The target is a DNA alkylation repair protein from Bacteroidota.

Target sequence: MVKMNITKIKEEILIFCSQNRNEKNIIKYSRYFKGGLIGYGLDSGLIEMKSKEIIADHKLDIHNAYSLCKLLIPEREYELPSFALLILNEYTREFTKETFTELNDWFSLGINNWAHTDGLVMYFFPELWKKEIIKLEDLSKWRTSKNKFQRRCVPVAMIKYLKHSNDFNKLFDFIDCMMMDPEREVHQGLGWFLRECWKKDRNQTEAFLLKWKNDCARLIIQYATEKMSKEERLSFRREK

Starting binder sequence: MTFLERLLDMFEDQLRSIVSALRMADEDDVPEDDVKRLKEEAEGLISFIEAYNPASNPREIGEDVLS

Predicted complex (target, then binder):
């Protein structure tokens, strides 16, 4: 059995990032990104290309991928958690409940921005829902996570669940406890989810929005009503 | 569809939501601090989209509220 050296594979990724560092991109985008963009400024497509090369060159299986991703996720440079997303994305056909456990751990390890949070949803939740690897109830504890990005992940992942359910009473009951969440990133996720619900069922979604219009953060309503006409949005203004 | 293409579609969709919130800010009596934060989030998102799709012009989506 060939011993896999995951630390050396991570070093190969770091060397690649350093060799392809683009100072022009780092400077250009850092002034627009609050909190400072920390990264290498890699040109578009390089992360995906290198992720596939790493998998092929080292013949990584999904379990090696879990180990490598655990080393990449905590890194501060933006591209390194992005490598973790792209590497694991090559194994979607092999996803199991263990995959969901690994994703839960990623929020403890350092997922700290909405871009990686929403990317995680985009790449992994369609397969998790489609193959019924998880049920909606498996997200129950994520609704109260101390990591606001894990809480955001709940409504955003539920956007991908809309393909598999039209039981809006169950869906709205599930997020009801989150409607008073204090964090803007969670408000954005909730509003986004509710906008997608409105596109599928106006009546039930509008009833839920009316229930909350005076009490929840306005950002939720503003996002949820984005596709409405100006006349339609008047019903959801705060009365107080 | 590639990883990047799917991610960029999602980012543009989120930018449209932020712009919608900014357009409603006056009529919803949104606090000035929240307006400032929304504009900062939009600017970061624009920078991110431009980094990954130089051919795009995401600023056009919210030009009326971001200038």
């Amino acid at each position: 059995m060939v011993k896999m050296n995951i630390t050396k594979i991570k070093e190969e990724i770091l060397i690649f990032c350093s060799q392809n560092r683009n100072e022009k991109n780092i400077i250009k985008y850092s002034r627009y990104f609050k909190g400072g963009l920390i990264g290498y400024g890699l040109d578009s497509g390089l992360i995906e290309m290198k992720s596939k090369e790493i998998i092929a060159d080292h013949k990584l299986d999904i379990h090696n991928a879990y180990s490598l991703c655990k080393l990449l996720i905590p890194e501060r440079e933006y591209e390194l958690p992005s490598f973790a997303l792209l590497i694991l994305n090559e194994y979607t056909r092999e996803f199991t409940k263990e995959t969901f456990t690994e994703l839960n751990d990623w929020f403890s390890l350092g997922i700290n921005n909405w871009a990686h949070t929403d990317g995680l949803v985009m790449y992994f939740f369609p397969e998790l829902w489609k193959k019924e690897i998880i049920k909606l109830e498996d997200l129950s504890k994520w609704r109260t996570s101390k990591n606001k990005f894990q809480r955001r992940c709940v409504p955003v992942a539920m956007i991908k669940y809309l393909k598999h359910s039209n039981d809006f009473n169950k869906l709205f009951d599930f997020i009801d406890c989150m409607m008073m969440d204090p964090e803007r990133e969670v408000h954005q996720g909730l509003g986004w989810f509710l906008r997608e619900c409105w596109k599928k069922d106006r009546n039930q979604t509008e009833a839920f929005l009316l229930k909350w219009k005076n009490d929840c953060a306005r950002l939720i309503i503003q996002y949820a009503t984005e596709k409405m006409s100006k006349e339609e949005r008047l019903s959801f203004r705060r009365e107080k | 569809m590639t990883f990047l293409e799917r991610l960029l579609d999602m980012f543009e969709d989120q930018l449209r939501s932020i712009v919608s919130a900014l357009r409603m800010a006056d009529e919803d009596d949104v606090p000035e601090d929240d307006v400032k934060r929304l504009k900062e989030e939009a600017e970061g998102l624009i920078s991110f989209i431009e980094a990954y799709n130089p051919a795009s012009n995401p600023r056009e989506i919210g030009e009326d509220v971001l200038s």

All structures and outcomes here are computational predictions of the binding interface, not measurements.

## Variant 1: R59H

Variant R59H brings a loss of predicted affinity, so the starting design remains the template. Binder Arg59, in helix 3, has no steady contact with the target, yet with histidine there the binder cannot be placed reliably. The contacts do not explain the loss.

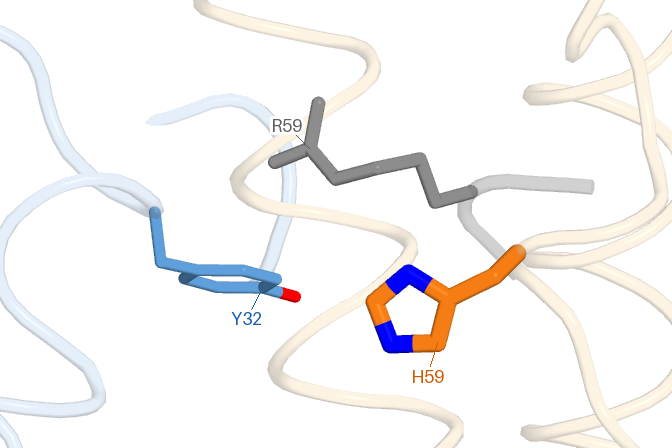
R59H and target Tyr32, with the old side chain in gray, the new one in orange and the target's residues in blue. Each close-up shows one of several predicted models, with close polar atoms joined by dashes; the text goes by what most predictions agree on, which may be fewer bonds.

## Variant 2: R6H

The R6H variant of the binder roughly keeps its predicted affinity and is not carried forward. Arg6, in binder helix 1, rests against target Met122 and Tyr123, and histidine does the same, suggesting that this contact does not need arginine's charge. Elsewhere, binder Phe48 loses contact with target Tyr78.

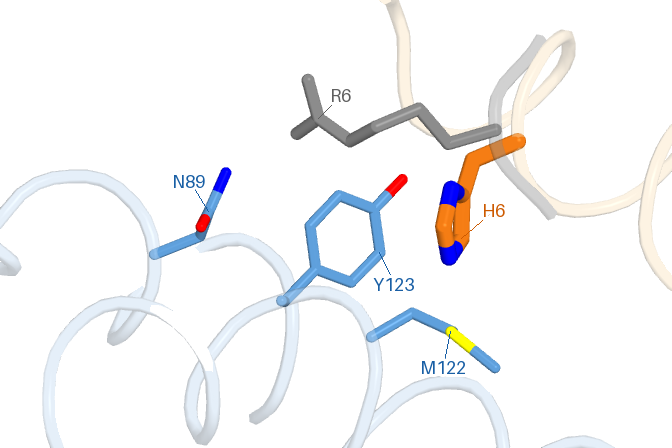
R6H with target Asn89, Met122 and Tyr123.

## Variant 3: D13L/E41A

The D13L/E41A form of the binder is predicted to grip the target far less tightly and is dropped. In the template, Asp13 of helix 1 hydrogen-bonds to target Trp192 and forms a salt bridge with Arg195, although it lies near the like-charged Glu196. Binder Glu41, in helix 2, pairs with target Arg184 and hydrogen-bonds to Gln188.

With both carboxylates replaced by nonpolar groups, no dependable complex emerges. Losing these polar links is a plausible cause, but the two mutations cannot be weighed separately.

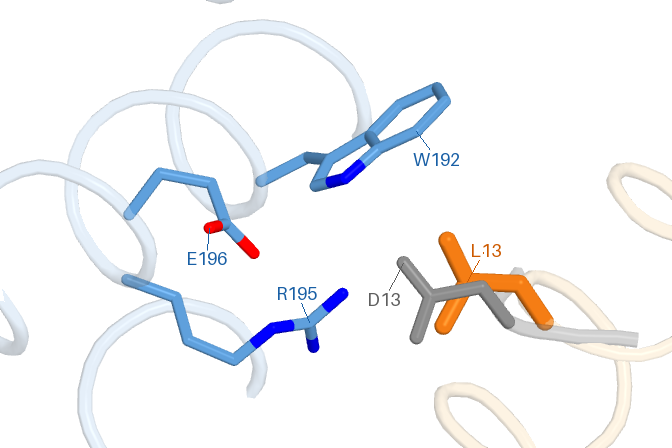
D13L with target Trp192, Arg195 and Glu196.

## Variant 4: F3Y/Q14Y

The F3Y/Q14Y variant is expected to leave this binder much less able to bind the target, and the template stands. Both positions are in helix 1. Binder Phe3 lies against target Leu86 and Tyr123, with a backbone hydrogen bond to the latter, while binder Gln14 fits against target Trp114 and Trp192.

The variant's binding mode is uncertain. A bulky ring at position 14 may crowd the tryptophans, though the added hydroxyl at position 3 could also contribute.

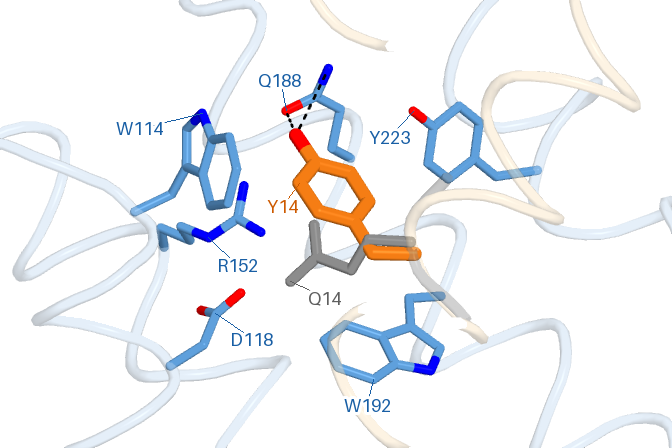
Q14Y with target Trp114, Asp118, Arg152, Gln188, Trp192 and Tyr223.

## Variant 5: A21L

Variant A21L yields a gain in predicted affinity and becomes the template. Ala21, in binder helix 1, reaches only target Gln222, whereas leucine also meets Tyr223 and Glu226. The larger side chain probably covers surface that a methyl group leaves open.

Nearby, binder Ile18 gains contact with target Tyr223, and target Glu226 picks up a hydrogen bond from binder Ser20 and a contact from binder Met24. The gain comes despite the loss of the salt bridge between binder Asp13 and target Arg195.

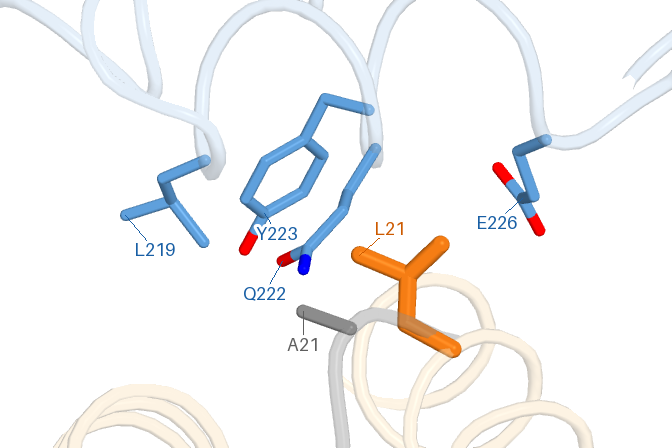
A21L with target Leu219, Gln222, Tyr223 and Glu226.

## Variant 6: S20A

The S20A variant of the binder loses predicted affinity, so serine stays. Ser20, in binder helix 1, sits against target Glu226 and hydrogen-bonds to it. Alanine has no hydroxyl to offer and only grazes the glutamate, which likely accounts for the loss.

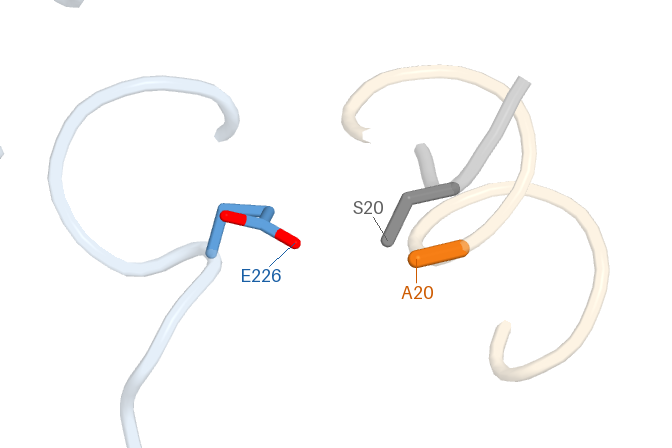
S20A with target Glu226.

## Variant 7: L38I/P54Y

The L38I/P54Y form is modelled as gripping the target far less tightly and is set aside. Leu38, in binder helix 2, contacts target Leu219 and Tyr223. Pro54, in a binder loop, touches target Asn25 and makes a backbone hydrogen bond to Lys28.

The variant has no convincing placement on the target. Isoleucine branches close to the backbone and may fit the helix poorly, while tyrosine adds bulk and removes proline's constraint on the loop. Either could be responsible.

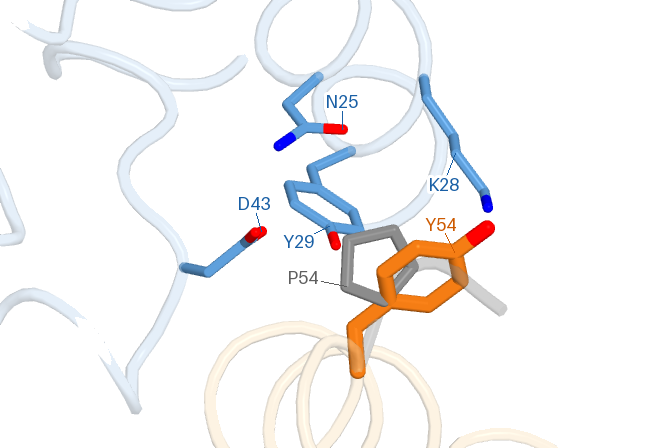
P54Y with target Asn25, Lys28, Tyr29 and Asp43.

## Variant 8: R59K

The R59K variant is predicted to leave this binder about as able to bind the target as before, and it is not adopted. In the current template, Arg59 of helix 3 leans on target Tyr32. Lysine hardly reaches that ring, but binder Glu50 comes into contact with it and may compensate.

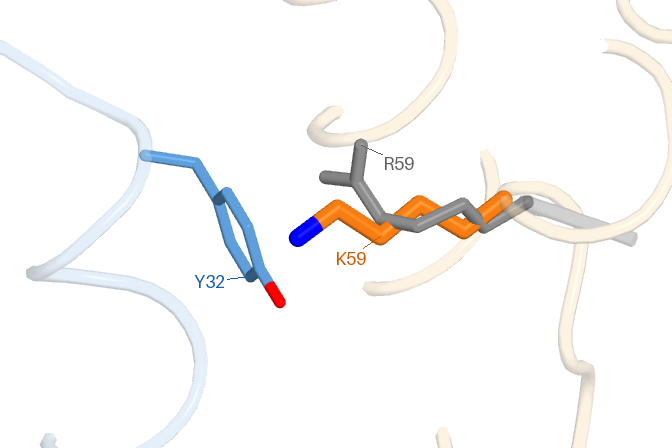
R59K with target Tyr32.

## Variant 9: P54F

Variant P54F leaves predicted affinity about level, and the template keeps proline. Phenylalanine preserves the binder loop's contact with target Asn25 and its backbone hydrogen bond to Lys28, and also reaches Tyr29. Binder Asp34 gains a hydrogen bond to target Gln222, and binder Glu50 meets target Tyr32, without a clear net benefit.

Since an aromatic ring is tolerated here, the loss with L38I/P54Y more likely reflects Ile38, the tyrosine hydroxyl or the combination.

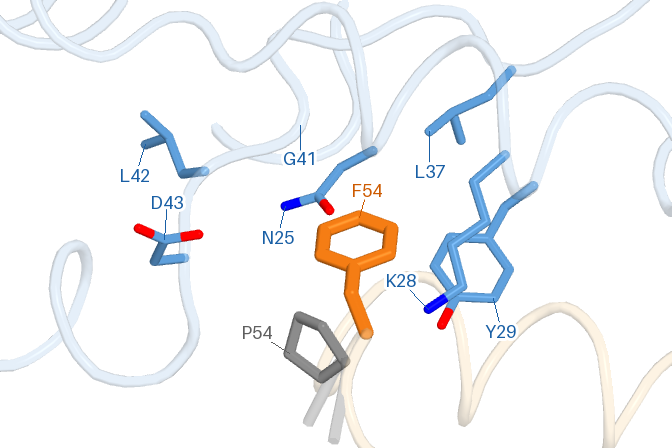
P54F with target residues including Asn25, Lys28, Tyr29 and Asp43.

## Variant 10: Q14L

The Q14L variant of the binder loses computed affinity and is dropped. In this template, Gln14 of helix 1 hydrogen-bonds to target Trp114 and Asp118 while nestling against Trp114 and Trp192. Leucine can make neither bond and only brushes target Arg152 and Tyr223. Despite its aromatic walls, this site appears to need a polar side chain.

Hydrogen bonds from binder Ser17 to target Glu226 and from the binder's Pro54 backbone to target Lys28 also disappear, and binder Arg37 approaches the like-charged target Arg184.

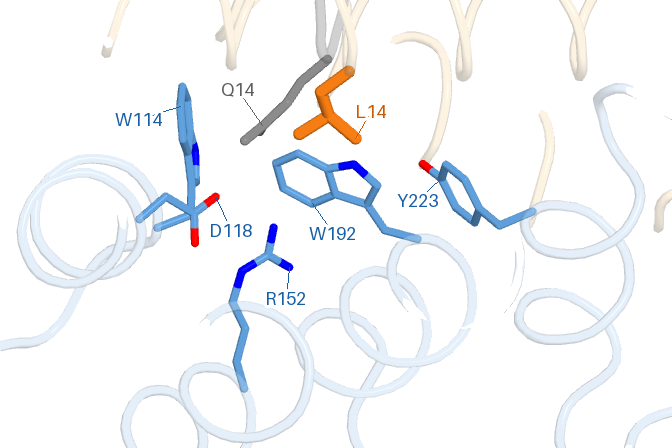
Q14L with target Trp114, Asp118, Arg152, Trp192 and Tyr223.

## Variant 11: M24S/S47D

The M24S/S47D form is predicted to hold the target much less tightly, leaving the template unchanged. Met24, in binder helix 1, lies along target Glu226 and Arg233, and serine trades that packing for a hydrogen bond to Arg233. Ser47, in binder helix 2, sits against target Tyr32 and Phe33, whereas aspartate makes only glancing contact with Tyr32.

The binder also loses its links from Gln14, Glu27 and Pro54 to target Asp118, Arg233 and Lys28, respectively. A charge beside aromatic rings may be costly, as may the shorter side chain at position 24, but neither mutation is tested alone.

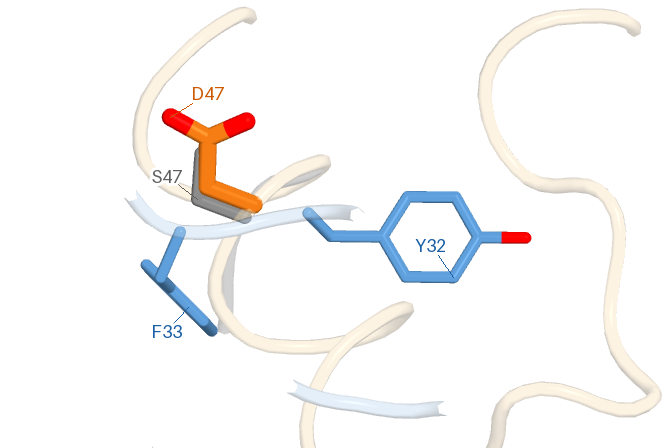
S47D with target Tyr32 and Phe33, with the old binder overlaid on the new pose.

## Variant 12: F11S/I18W

The F11S/I18W variant is expected to leave this binder far less able to bind the target and is not kept. In binder helix 1, Phe11 contacts target Ala115 and Ile18 contacts target Tyr223. The variant gives no trustworthy bound structure. Serine may leave a hydrophobic gap, tryptophan may be too large for its site, or both.

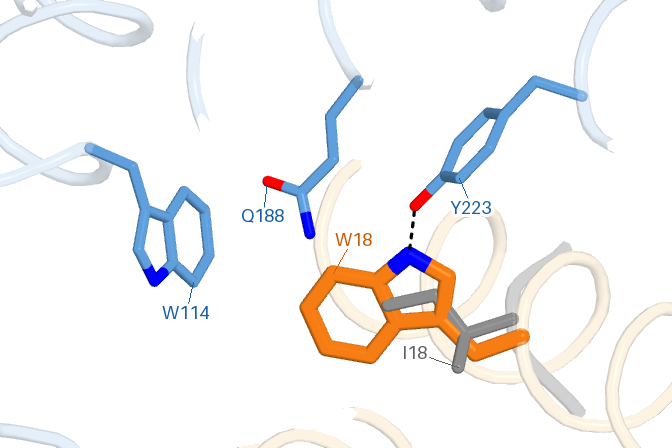
I18W with target Trp114, Gln188 and Tyr223.

## Variant 13: R6A

Variant R6A gives roughly unchanged predicted affinity, and the template retains arginine. Binder Arg6 rests on target Tyr123, while alanine only skims Met122. Elsewhere, binder Phe48 gains contact with target Trp114, binder Arg37 nears target Arg184, and binder Pro54 loses its backbone bond to target Lys28. Together with R6H, this suggests that the side chain at this helix 1 position contributes little.

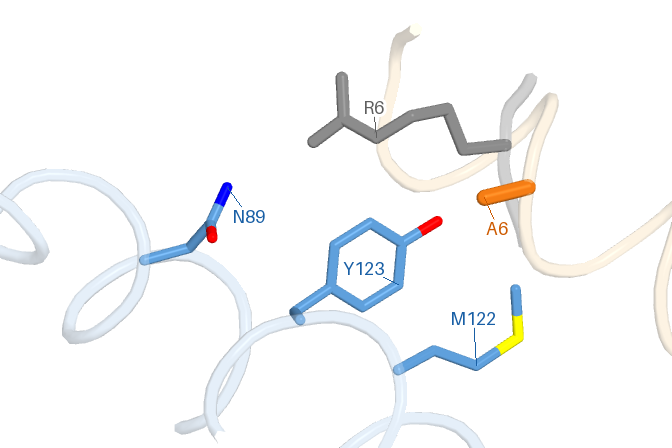
R6A with target Asn89, Met122 and Tyr123.

## Variant 14: L4S

The L4S variant of the binder gains a great deal of predicted affinity and becomes the template. Leu4, near the start of binder helix 1, simply touches target Ser44. Serine instead hydrogen-bonds to target Glu48 through both side chain and backbone. The first turn of a helix has free backbone NH groups, and a small hydroxyl-bearing residue probably helps a carboxylate settle against them.

Binder Leu7 and Ser17 gain contacts with target Gly119 and Tyr223, respectively. The improvement survives the loss of contacts from binder Ile18, Glu27 and Val30, and the approach of binder Arg37 to target Arg184.

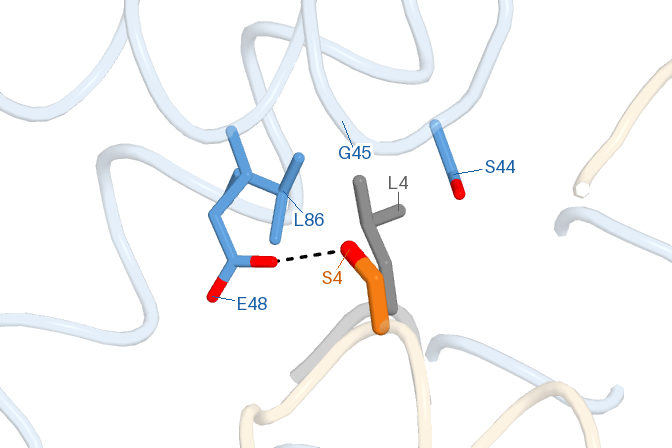
L4S with target Ser44, Gly45, Glu48 and Leu86.

## Variant 15: F3A/D34E

The F3A/D34E form is predicted to grip the target more tightly and is carried forward as the template. Phe3, in binder helix 1, contacts target Asn89 and Tyr123 and makes a backbone hydrogen bond to Glu48. Alanine gives up Asn89, keeps the rest and adds a backbone bond to Tyr123.

In binder helix 2, Asp34 scarcely reaches target Arg218, whereas the longer glutamate forms a salt bridge with target Arg184. Binder Glu41 gains a hydrogen bond to target Gln188, and binder Ser4 and Met10 gain contacts with target Ser44 and Trp192, respectively. The new charge pair and a closer fit at the helix tip could both help, but their shares are unknown.

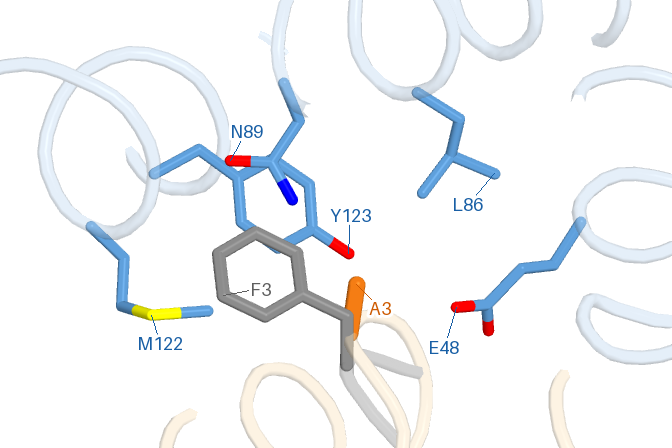
F3A with target Glu48, Leu86, Asn89, Met122 and Tyr123.

## Variant 16: M24T/A51G

The M24T/A51G variant is expected to leave this binder about equally able to bind the target, so the template stands. In binder helix 1, Thr24 keeps methionine's contact with target Arg233 but not Glu226. In helix 2, Gly51 trades alanine's packing against target Asn25, Lys28 and Tyr29 for a backbone hydrogen bond to Asn25.

Binder Glu43 gains a salt bridge to target Arg31, and binder Ser4 bonds to the backbone of target Ser44. Meanwhile, binder Glu50 and Leu45 part from target Lys28 and Tyr32, respectively. These changes may roughly cancel.

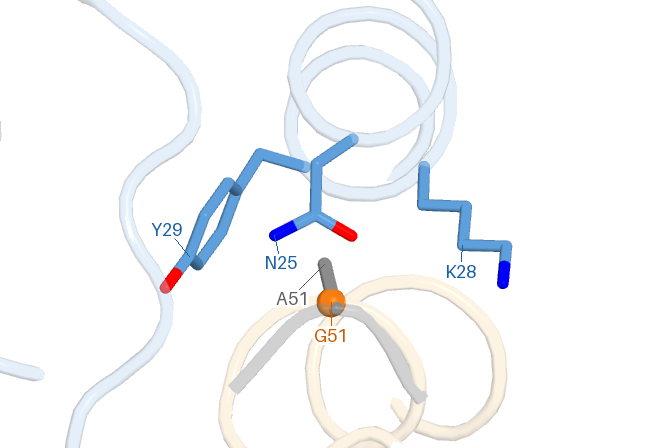
A51G with target Asn25, Lys28 and Tyr29.

## The resulting design

The best design is variant 15, which carries F3A/L4S/A21L/D34E. It is predicted to bind far better than the starting design, with a confidently modelled interface.

Final binder sequence: MTASERLLDMFEDQLRSIVSLLRMADEDDVPEDEVKRLKEEAEGLISFIEAYNPASNPREIGEDVLS

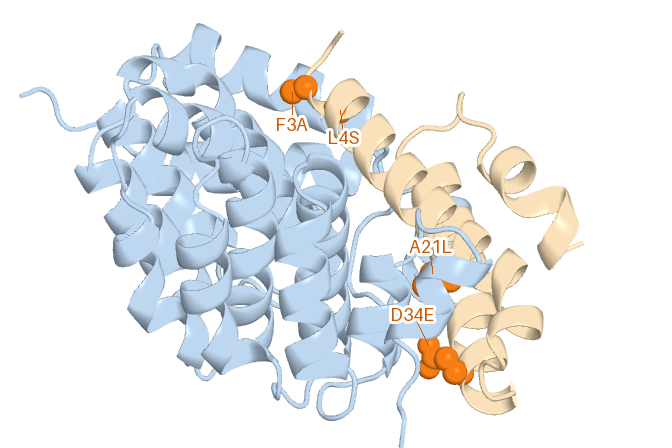
The whole final complex, with the target in pale blue, the binder in pale orange and the side chains that differ from the start as orange spheres.

## What this target wants from a binder

The predictions favor an interface carried by binder helices 1 and 2. At the start of helix 1, they favor serine at position 4, bonding to target Glu48, which gives the largest predicted gain. Further along, binder Leu7, Met10 and Phe11 cover the target surface around Trp114, Met122 and Tyr123. Position 14 is best served by glutamine's amide, position 20 by a hydroxyl for target Glu226, and position 21 by a leucine that reaches target Gln222, Tyr223 and Glu226.

On helix 2, the favored design presents Glu34 and Glu41 to target Arg184 and sets Phe48 among target Tyr29, Tyr32, Phe33 and Tyr78, although no single mutation tests these positions. Binder position 6 is permissive, while position 59 accepts lysine but fares worse with histidine, albeit on different templates.

The predictions argue against removing the hydrogen-bonding groups at binder positions 14 and 20. More tentatively, because the evidence comes from paired mutations, they also disfavor stripping the acids from positions 13 and 41, placing large aromatics at 14 or 18, shrinking Phe11, swapping Leu38 for isoleucine, and putting aspartate at 47 beside the target's aromatic rings.